# Fitting a helical minibinder to a CcmL/EutN shell protein

How do you cover a greasy patch on a protein while satisfying the charges and hydrogen-bonding groups around it? That is the problem posed by our target, the carboxysome shell and ethanolamine utilization microcompartment protein CcmL/EutN from an unclassified Psychrobacillus.

Target sequence: MSQAIGMIETIGLVGSIEAADAMIKSANVTLIKQEMIDGGIVTVIVQGDVGAVQAAVEAGQDAAKRVGQLLGAHVIPRPDHSVYDMIEPLDYNKQVESETPPKPLRTKAVKPIEPPSTDS

Starting minibinder, 64 residues: QSSESKKKLLEFFYNNEIFAYEQLYKIRKNADDDDDEYKEKRAAYKKELIELLIILAKKIKDLQ

Folding the sequences together gives this model.
């Protein structure tokens, strides 16, 4: 049986941390990704059994709402292969080549010692 | 909650701690940029990063 995917989108990191904490503590799900993009939008992705993911997302969105920064919450009970293609390794940052100012941007500068191959 | 789930959550908190410190370092390094337009956004982001560090420290302590 394929595993479900749960996603919480927040404005800012505090909301994403509160959501992730609540999700992991409320259900048997695995945190598989945290993605940060321009504008301070943070997405936290968990995986697990459909019922567990539904419970986790409900708890996570409630936690994010309490800090006032929830953008969205999603459950994909049977994600197709295109959803899995969108889940990238945590050491990849999609905003890498932007002339983005040095304000809220990428996660770390540590990773680019070996370009993962096609980071042009 | 399994011990493996607790370990992964701790790792998640630690990674966010590292990120917050690096972001604060970048803000301090670029504080000489004379960017009046970004002044309020930068101050708000710095405040968010500090709040995040306080929250993470508490969550890490509670989880151990």
């Amino acid at each position: 049986m394929s595993q479900a995917i749960g996603m919480i989108e927040t404005i800012g990191l505090v909301g994403s941390i509160e959501a992730a904490d609540a999700m992991i503590k409320s259900a048997n799900v695995t945190l598989i990704k945290q993605e940060m993009i321009d504008g301070g939008i943070v997405t936290v992705i968990v995986q697990g059994d459909v019922g567990a993911v539904q419970a986790a997302v409900e708890a996570g969105q409630d936690a994010a709402k309490r800090v006032g920064q929830l953008l969205g919450a999603h459950v994909i009970p049977r994600p197709d292969h295109s959803v899995y293609d969108m889940i990238e390794p945590l050491d990849y940052n999609k905003q890498v080549e932007s002339e983005t100012p040095p304000k809220p941007l990428r996660t770390k500068a540590v990773k680019p010692i070996e370009p993962p191959s096609t980071d042009s | 909650q399994s011990s493996e789930s607790k370990k992964k959550l701790l790792e998640f908190f630690y990674n966010n701690e590292i990120f917050a410190y690096e972001q604060l370092y970048k803000i301090r390094k670029n504080a000489d940029d004379d960017d009046d337009e970004y002044k309020e956004k930068r101050a708000a982001y710095k405040k968010e990063l500090i709040e995040l560090l306080i929250i993470l420290a508490k969550k890490i302590k509670d989880l151990q």

Every structure and binding outcome here comes from computational prediction, with nothing measured.

A target helix presents hydrophobic Leu13, Val14, Ile17, Ala20 and Ile24 beside acidic Glu18 and Asp21, while target strands contribute Leu31, Gln34 and Met36. The binder lays two helices across them. From here on, residues belong to the binder unless marked as the target's. We compare each mutant with the incumbent, the best design so far.

## The first helix

Q: Phe12 rests against target Ile17, Ala20, Leu31 and Gln34. Should we prioritize Phe12Met when choosing binders to make?

A: Yes, predicted binding rises, and this becomes the incumbent. Methionine keeps the same partners, and its flexibility may let the helix settle better. As the pose shifts, Ser5 hydrogen-bonds to the backbone of target Val29, Leu9 trades target Lys25 for Ala20 and Asp21, and Leu52 leaves target Ile17.

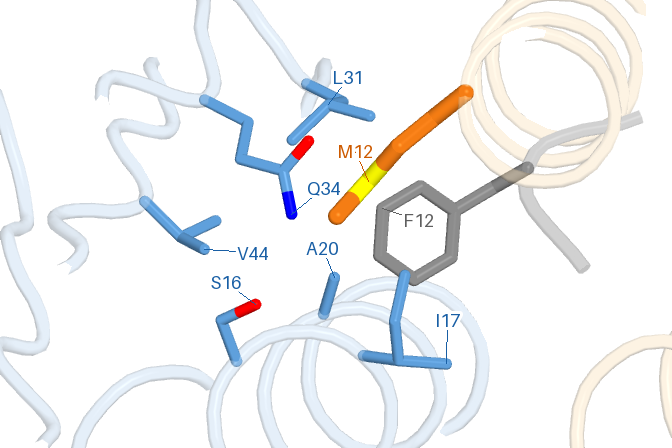
Phe12Met, with the old side chain gray, the new one orange, and target residues including Ile17, Ala20, Leu31 and Gln34 blue. These views use one predicted model apiece and draw its polar contacts as dashes; only those that persist from model to model count as bonds in the text.

Q: Glu22 has no lasting contact with the target. After Glu22Arg, does the binder hold on more or less avidly?

A: Apparently neither: predicted binding is about level, and the incumbent stays. Arginine only grazes target Val96, so the reversed charge probably finds little to act on.

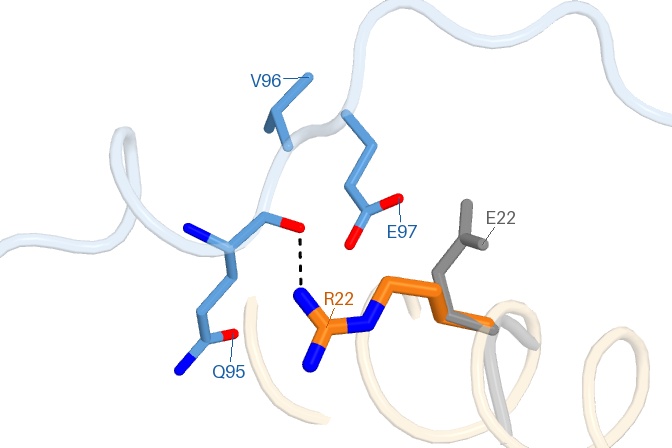
Glu22Arg near target Gln95, Val96 and Glu97, with the old binder overlaid on the new pose.

## The second helix and its neighbours

Q: Leu63 just brushes target Lys25. Does Leu63Asn weaken or strengthen binding?

A: It weakens predicted binding greatly, and we keep leucine. The mutant cannot be placed reliably on the target. So faint a contact hardly explains this, but leucine may support the binder's own helical packing.

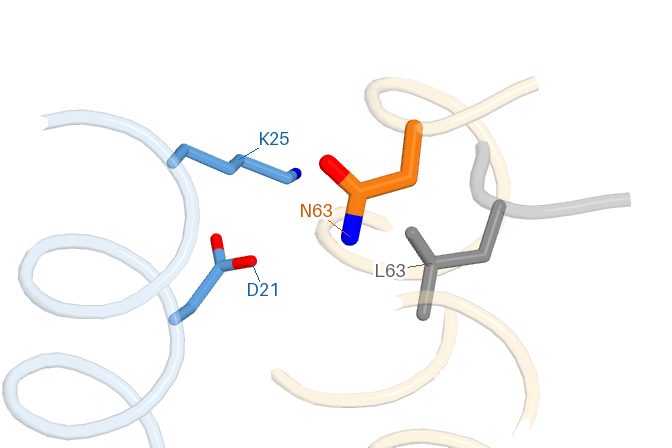
Leu63Asn overlaid on the earlier pose, near target Asp21 and Lys25.

Q: Leu56 lies against target Ile17. Would Leu56Phe be preferred over the incumbent?

A: No, the incumbent is expected to bind far better. No dependable pose emerges. Both side chains are hydrophobic, which suggests that the ring's size or shape is the trouble.

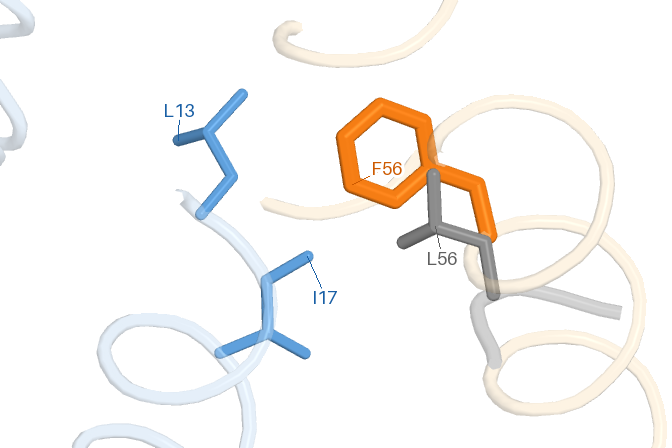
Leu56Phe beside target Leu13 and Ile17.

Q: Phe19 meets target Leu13 and Met36, Glu48 skims target Gly12, Leu13 and Val14, and Leu52 covers target Leu13 and Val14. Should Phe19Met+Glu48Pro+Leu52Ile get priority?

A: No, predicted binding falls steeply, with no trustworthy pose. Proline and beta-branched isoleucine could both unsettle the second helix, but we cannot separate their effects from the loss of the aromatic ring.

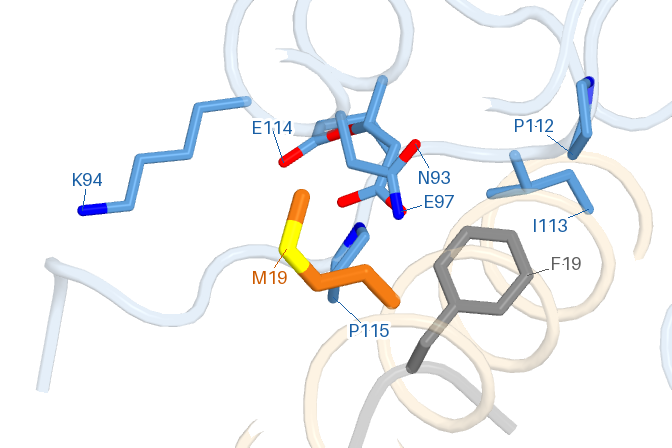
Phe19Met overlaid on the earlier pose, with target residues including Asn93, Lys94, Glu97 and Ile113.

Q: Leu9 sits against target Ala20, Asp21 and Ile24, while Glu48 and Leu52 face target Leu13 and Val14. Does Leu9Tyr+Glu48Phe+Leu52Tyr bind more or less avidly?

A: Much less avidly, by prediction, so the incumbent stands. The binder's placement becomes uncertain. Three new rings may overcrowd the interface, though none can be blamed individually.

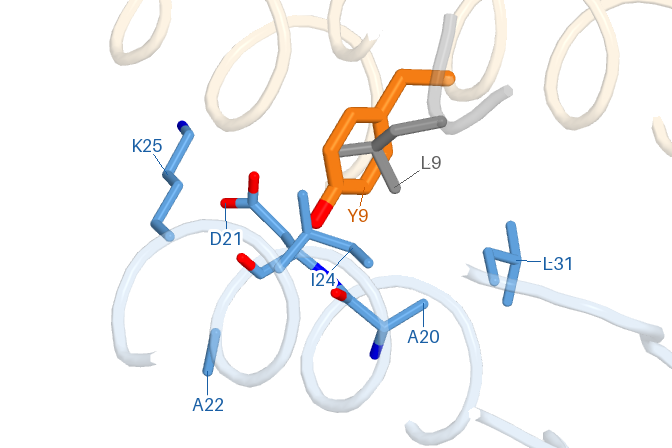
Leu9Tyr overlaid on the earlier pose, near target Ala20, Asp21 and Ile24.

Q: Leu52 still touches target Leu13 and Val14. Does Leu52Ala alone weaken or strengthen binding?

A: It strengthens predicted binding, and the edit is carried forward. Alanine touches only target Leu13. The binder shifts, bringing Lys8 against target Leu31 and taking Met12 and Asn16 off target Ile17. Perhaps a small side chain, which here also favors a helix, allows a better overall fit despite the lost contacts.

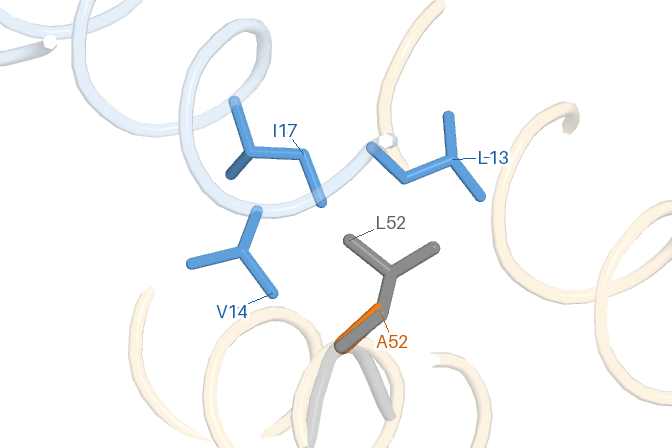
Leu52Ala near target Leu13, Val14 and Ile17, with the old binder overlaid on the new pose.

Q: Leu63 remains in glancing contact with target Lys25. Would we prefer Leu63Arg for engaging the target?

A: No, the incumbent's computed binding is far better, and the mutant finds no convincing pose. Repulsion from the target lysine is possible, but neutral asparagine also failed, so lost hydrophobic character is the simpler inference.

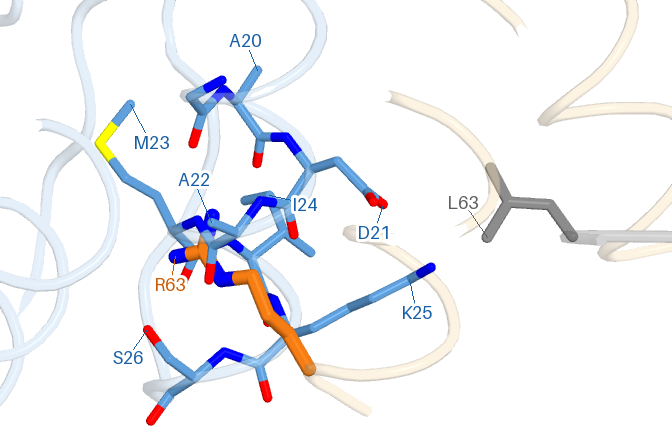
Leu63Arg overlaid on the earlier pose, near target Asp21, Ile24 and Lys25.

Q: Lys41 has no persistent target partner. Should we put Lys41Arg forward for making?

A: No, predicted binding drops sharply, and lysine stays. No reliable pose is found. The charge is conserved, and the contacts do not explain this result.

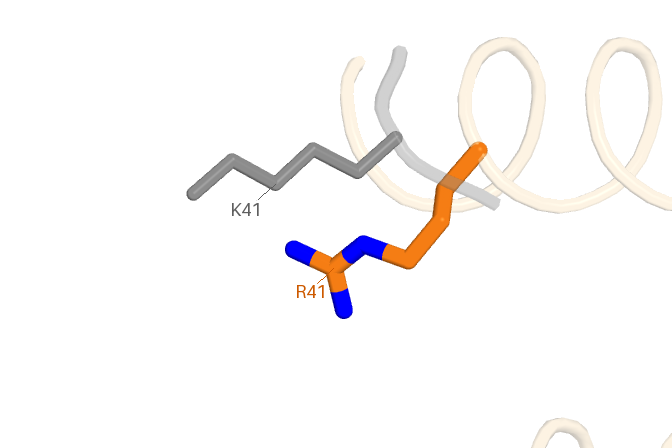
Lys41Arg overlaid on the earlier pose, with no target residue close enough to draw.

## The rim and the polar contacts

Q: Gln1, at the binder's tip, lightly touches target Asn28. Glu11 in the first helix and Asp33 in a loop have no regular target partners. Does Gln1Pro+Glu11Asp+Asp33Lys bind more or less avidly?

A: More avidly, the prediction suggests, and all three edits enter the incumbent. Pro1 settles against target Ile24, Lys8 reaches target Thr30, and Asp11 and Lys33 stay unengaged. Proline's nonpolar ring plausibly suits the isoleucine, but the credit belongs to the edits as a set.

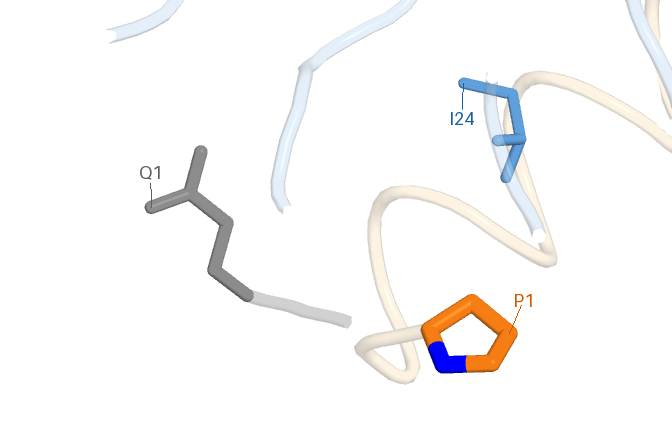
Gln1Pro beside target Ile24, with the old binder overlaid on the new pose.

Q: Asn16, in the first helix, hydrogen-bonds to target Gln34. Does Asn16His weaken or strengthen binding?

A: It weakens modelled binding severely and is dropped. Yet histidine keeps that bond, adds one to target Ser16, and contacts target Leu13, Ile17 and Met36. Meanwhile the pose shifts and Lys59 loses its packing against target Glu18. The ring may gain local contacts at the expense of the wider fit.

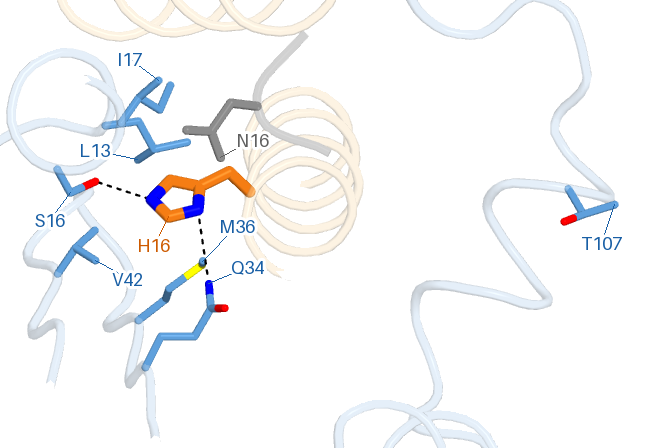
Asn16His among target Leu13, Ser16, Ile17, Gln34 and Met36.

Q: Lys8, early in the first helix, leans on target Thr30. Would Lys8Arg be preferred over the incumbent?

A: No, neither is predicted to bind better, so lysine remains. Arginine keeps target Thr30 and reaches target Leu31, hydrogen-bonding to its backbone, while Asn16 meets target Leu13. Either long, positive side chain seems adequate here.

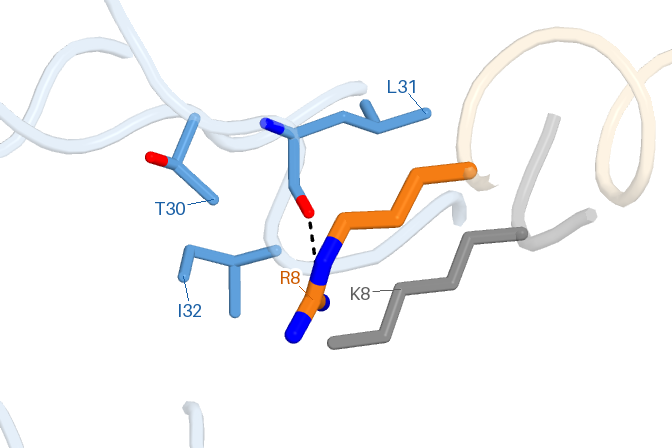
Lys8Arg beside target Thr30, Leu31 and Ile32.

Q: Arg42, in the second helix, makes no sustained target contact. Does Arg42His deserve priority?

A: Not particularly: predicted binding is essentially unchanged, and the incumbent stays. Histidine meets target Pro101 and Asn16 touches target Leu13. The proline lies outside the main site and probably offers little grip.

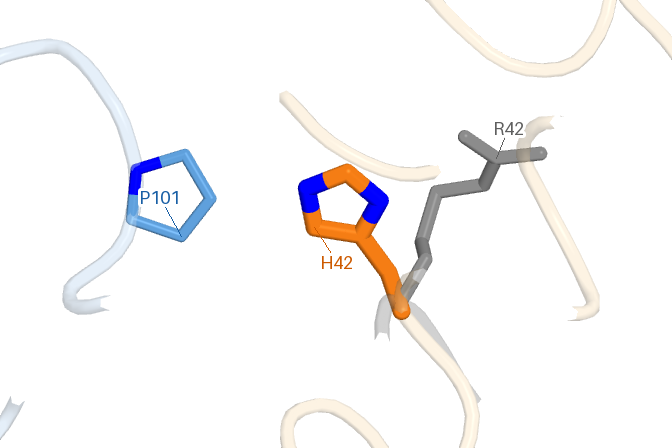
Arg42His near target Pro101, with the old binder overlaid on the new pose.

Q: Pro1 touches target Ile24, and Asn16 bonds to target Gln34. Glu48 now lies against target Gly12 and Val14 and hydrogen-bonds to the backbone of target Leu13 and Val14. Does Pro1Ala+Asn16Phe+Glu48Phe bind more or less avidly?

A: Far less avidly in the prediction, so we discard it. No credible pose remains. Phenylalanine side chains cannot replace those hydrogen bonds, a likely cost, although no single edit is isolated.

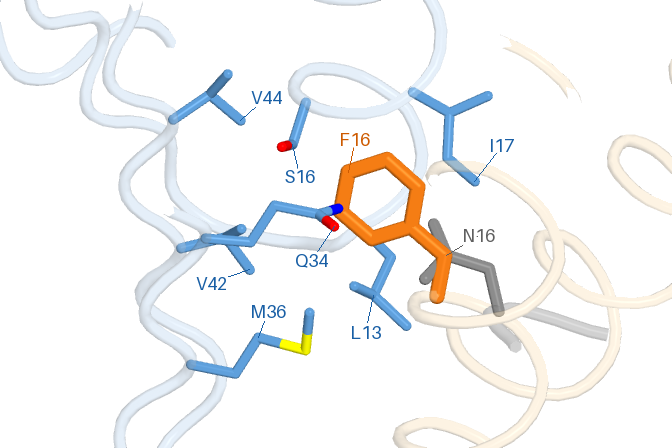
Asn16Phe among target Leu13, Ile17, Gln34 and Met36.

Q: Return to Lys8, against target Thr30. Does Lys8Leu weaken or strengthen binding?

A: It greatly weakens predicted binding, and lysine is retained. Leucine contacts target Ile24 instead. Leu9 loses target Ala20, Phe13 loses target Ile17, and Glu48 no longer nestles against target Val14. Unlike lysine or arginine, leucine may draw the binder toward a hydrophobic partner and out of alignment.

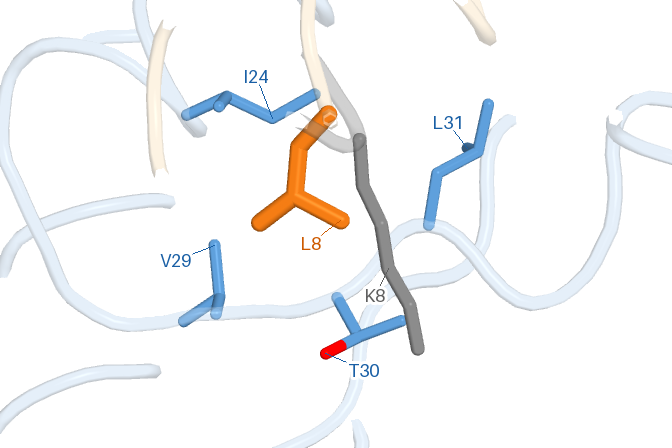
Lys8Leu near target Ile24, Val29, Thr30 and Leu31.

Q: Lys8 contacts target Thr30, whereas Lys29 in the first helix and Lys41 in the second lack stable target partners. Would Lys8Arg+Lys29Arg+Lys41Arg be preferred?

A: No, expected binding is about equal, and the incumbent holds. Arg8 again adds target Leu31 and its backbone, while the other arginines remain unengaged. Lys41Arg was very costly alone in an earlier incumbent, so its effect appears to depend on context.

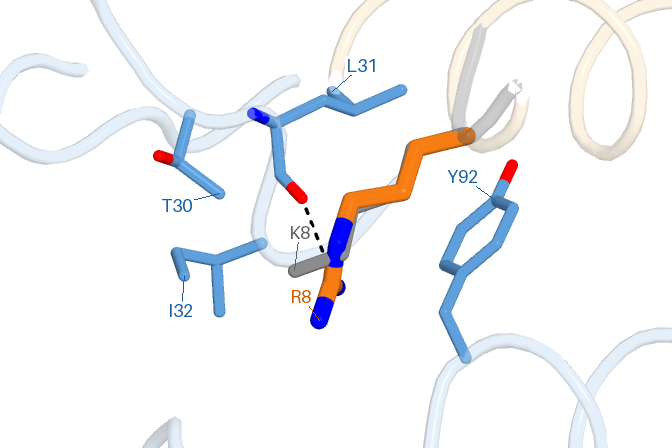
Lys8Arg near target Thr30, Leu31, Ile32 and Tyr92, with the old binder overlaid on the new pose.

Q: Ile18, in the first helix, has no consistent target contact. Should we prioritize Ile18Leu?

A: There is no particular reason to: computed binding is much the same, and isoleucine stays. Leucine grazes target Tyr92. Asn16 gains target Leu13 as Phe19 loses it, and Glu48 releases target Val14, including the hydrogen bond. These particular contacts seem able to rearrange at little cost.

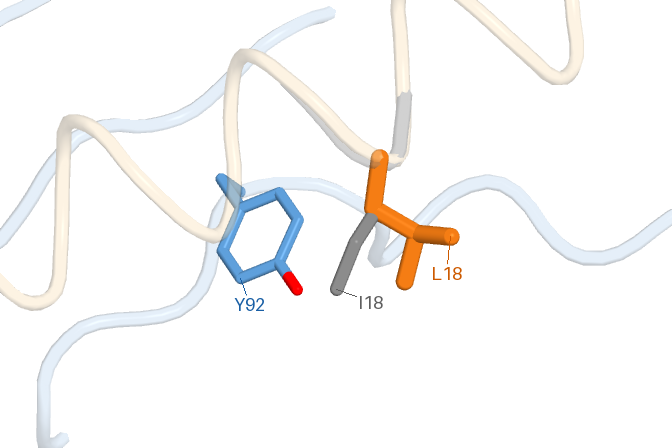
Ile18Leu near target Tyr92, with the old binder overlaid on the new pose.

## The whole interface

The best design carries Gln1Pro+Glu11Asp+Phe12Met+Asp33Lys+Leu52Ala. It is predicted to bind far better than the start, with a confidently modelled interface.

Final sequence: PSSESKKKLLDMFYNNEIFAYEQLYKIRKNADKDDDEYKEKRAAYKKELIEALIILAKKIKDLQ

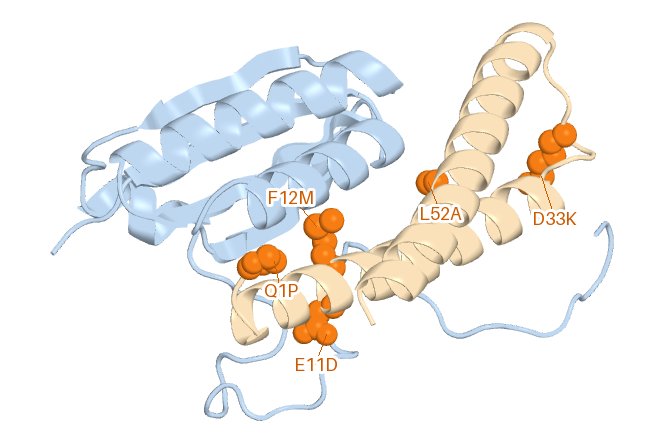
The final complex, with the target pale blue, the binder pale orange and side chains that differ from the start as orange spheres.

What does this target want? The predictions favor a hydrophobic face of carefully sized side chains: flexible Met12 against target Ala20, Leu31 and Gln34, small Ala52 against target Leu13, and aliphatic Leu56 against target Ile17. Around them, Pro1 and Leu9 cover target Ile24, Phe13 meets target Ile17, Phe19 spans target Leu13 and Met36, and Ile55 covers target Val14.

The favored design also pairs polar groups. Ser5 and Glu48 bond to the target backbone, compact Asn16 bonds to target Gln34, and Lys59 forms salt bridges with target Glu18 and Asp21. Position 8, beside target Thr30, accepts lysine or arginine.

The predictions argue against leucine at 8, histidine at 16, phenylalanine at 56 and polar replacements for Leu63. Combinations that remove Glu48 also fare poorly, though it was never changed alone. On this surface, overall fit appears to matter more than added contacts.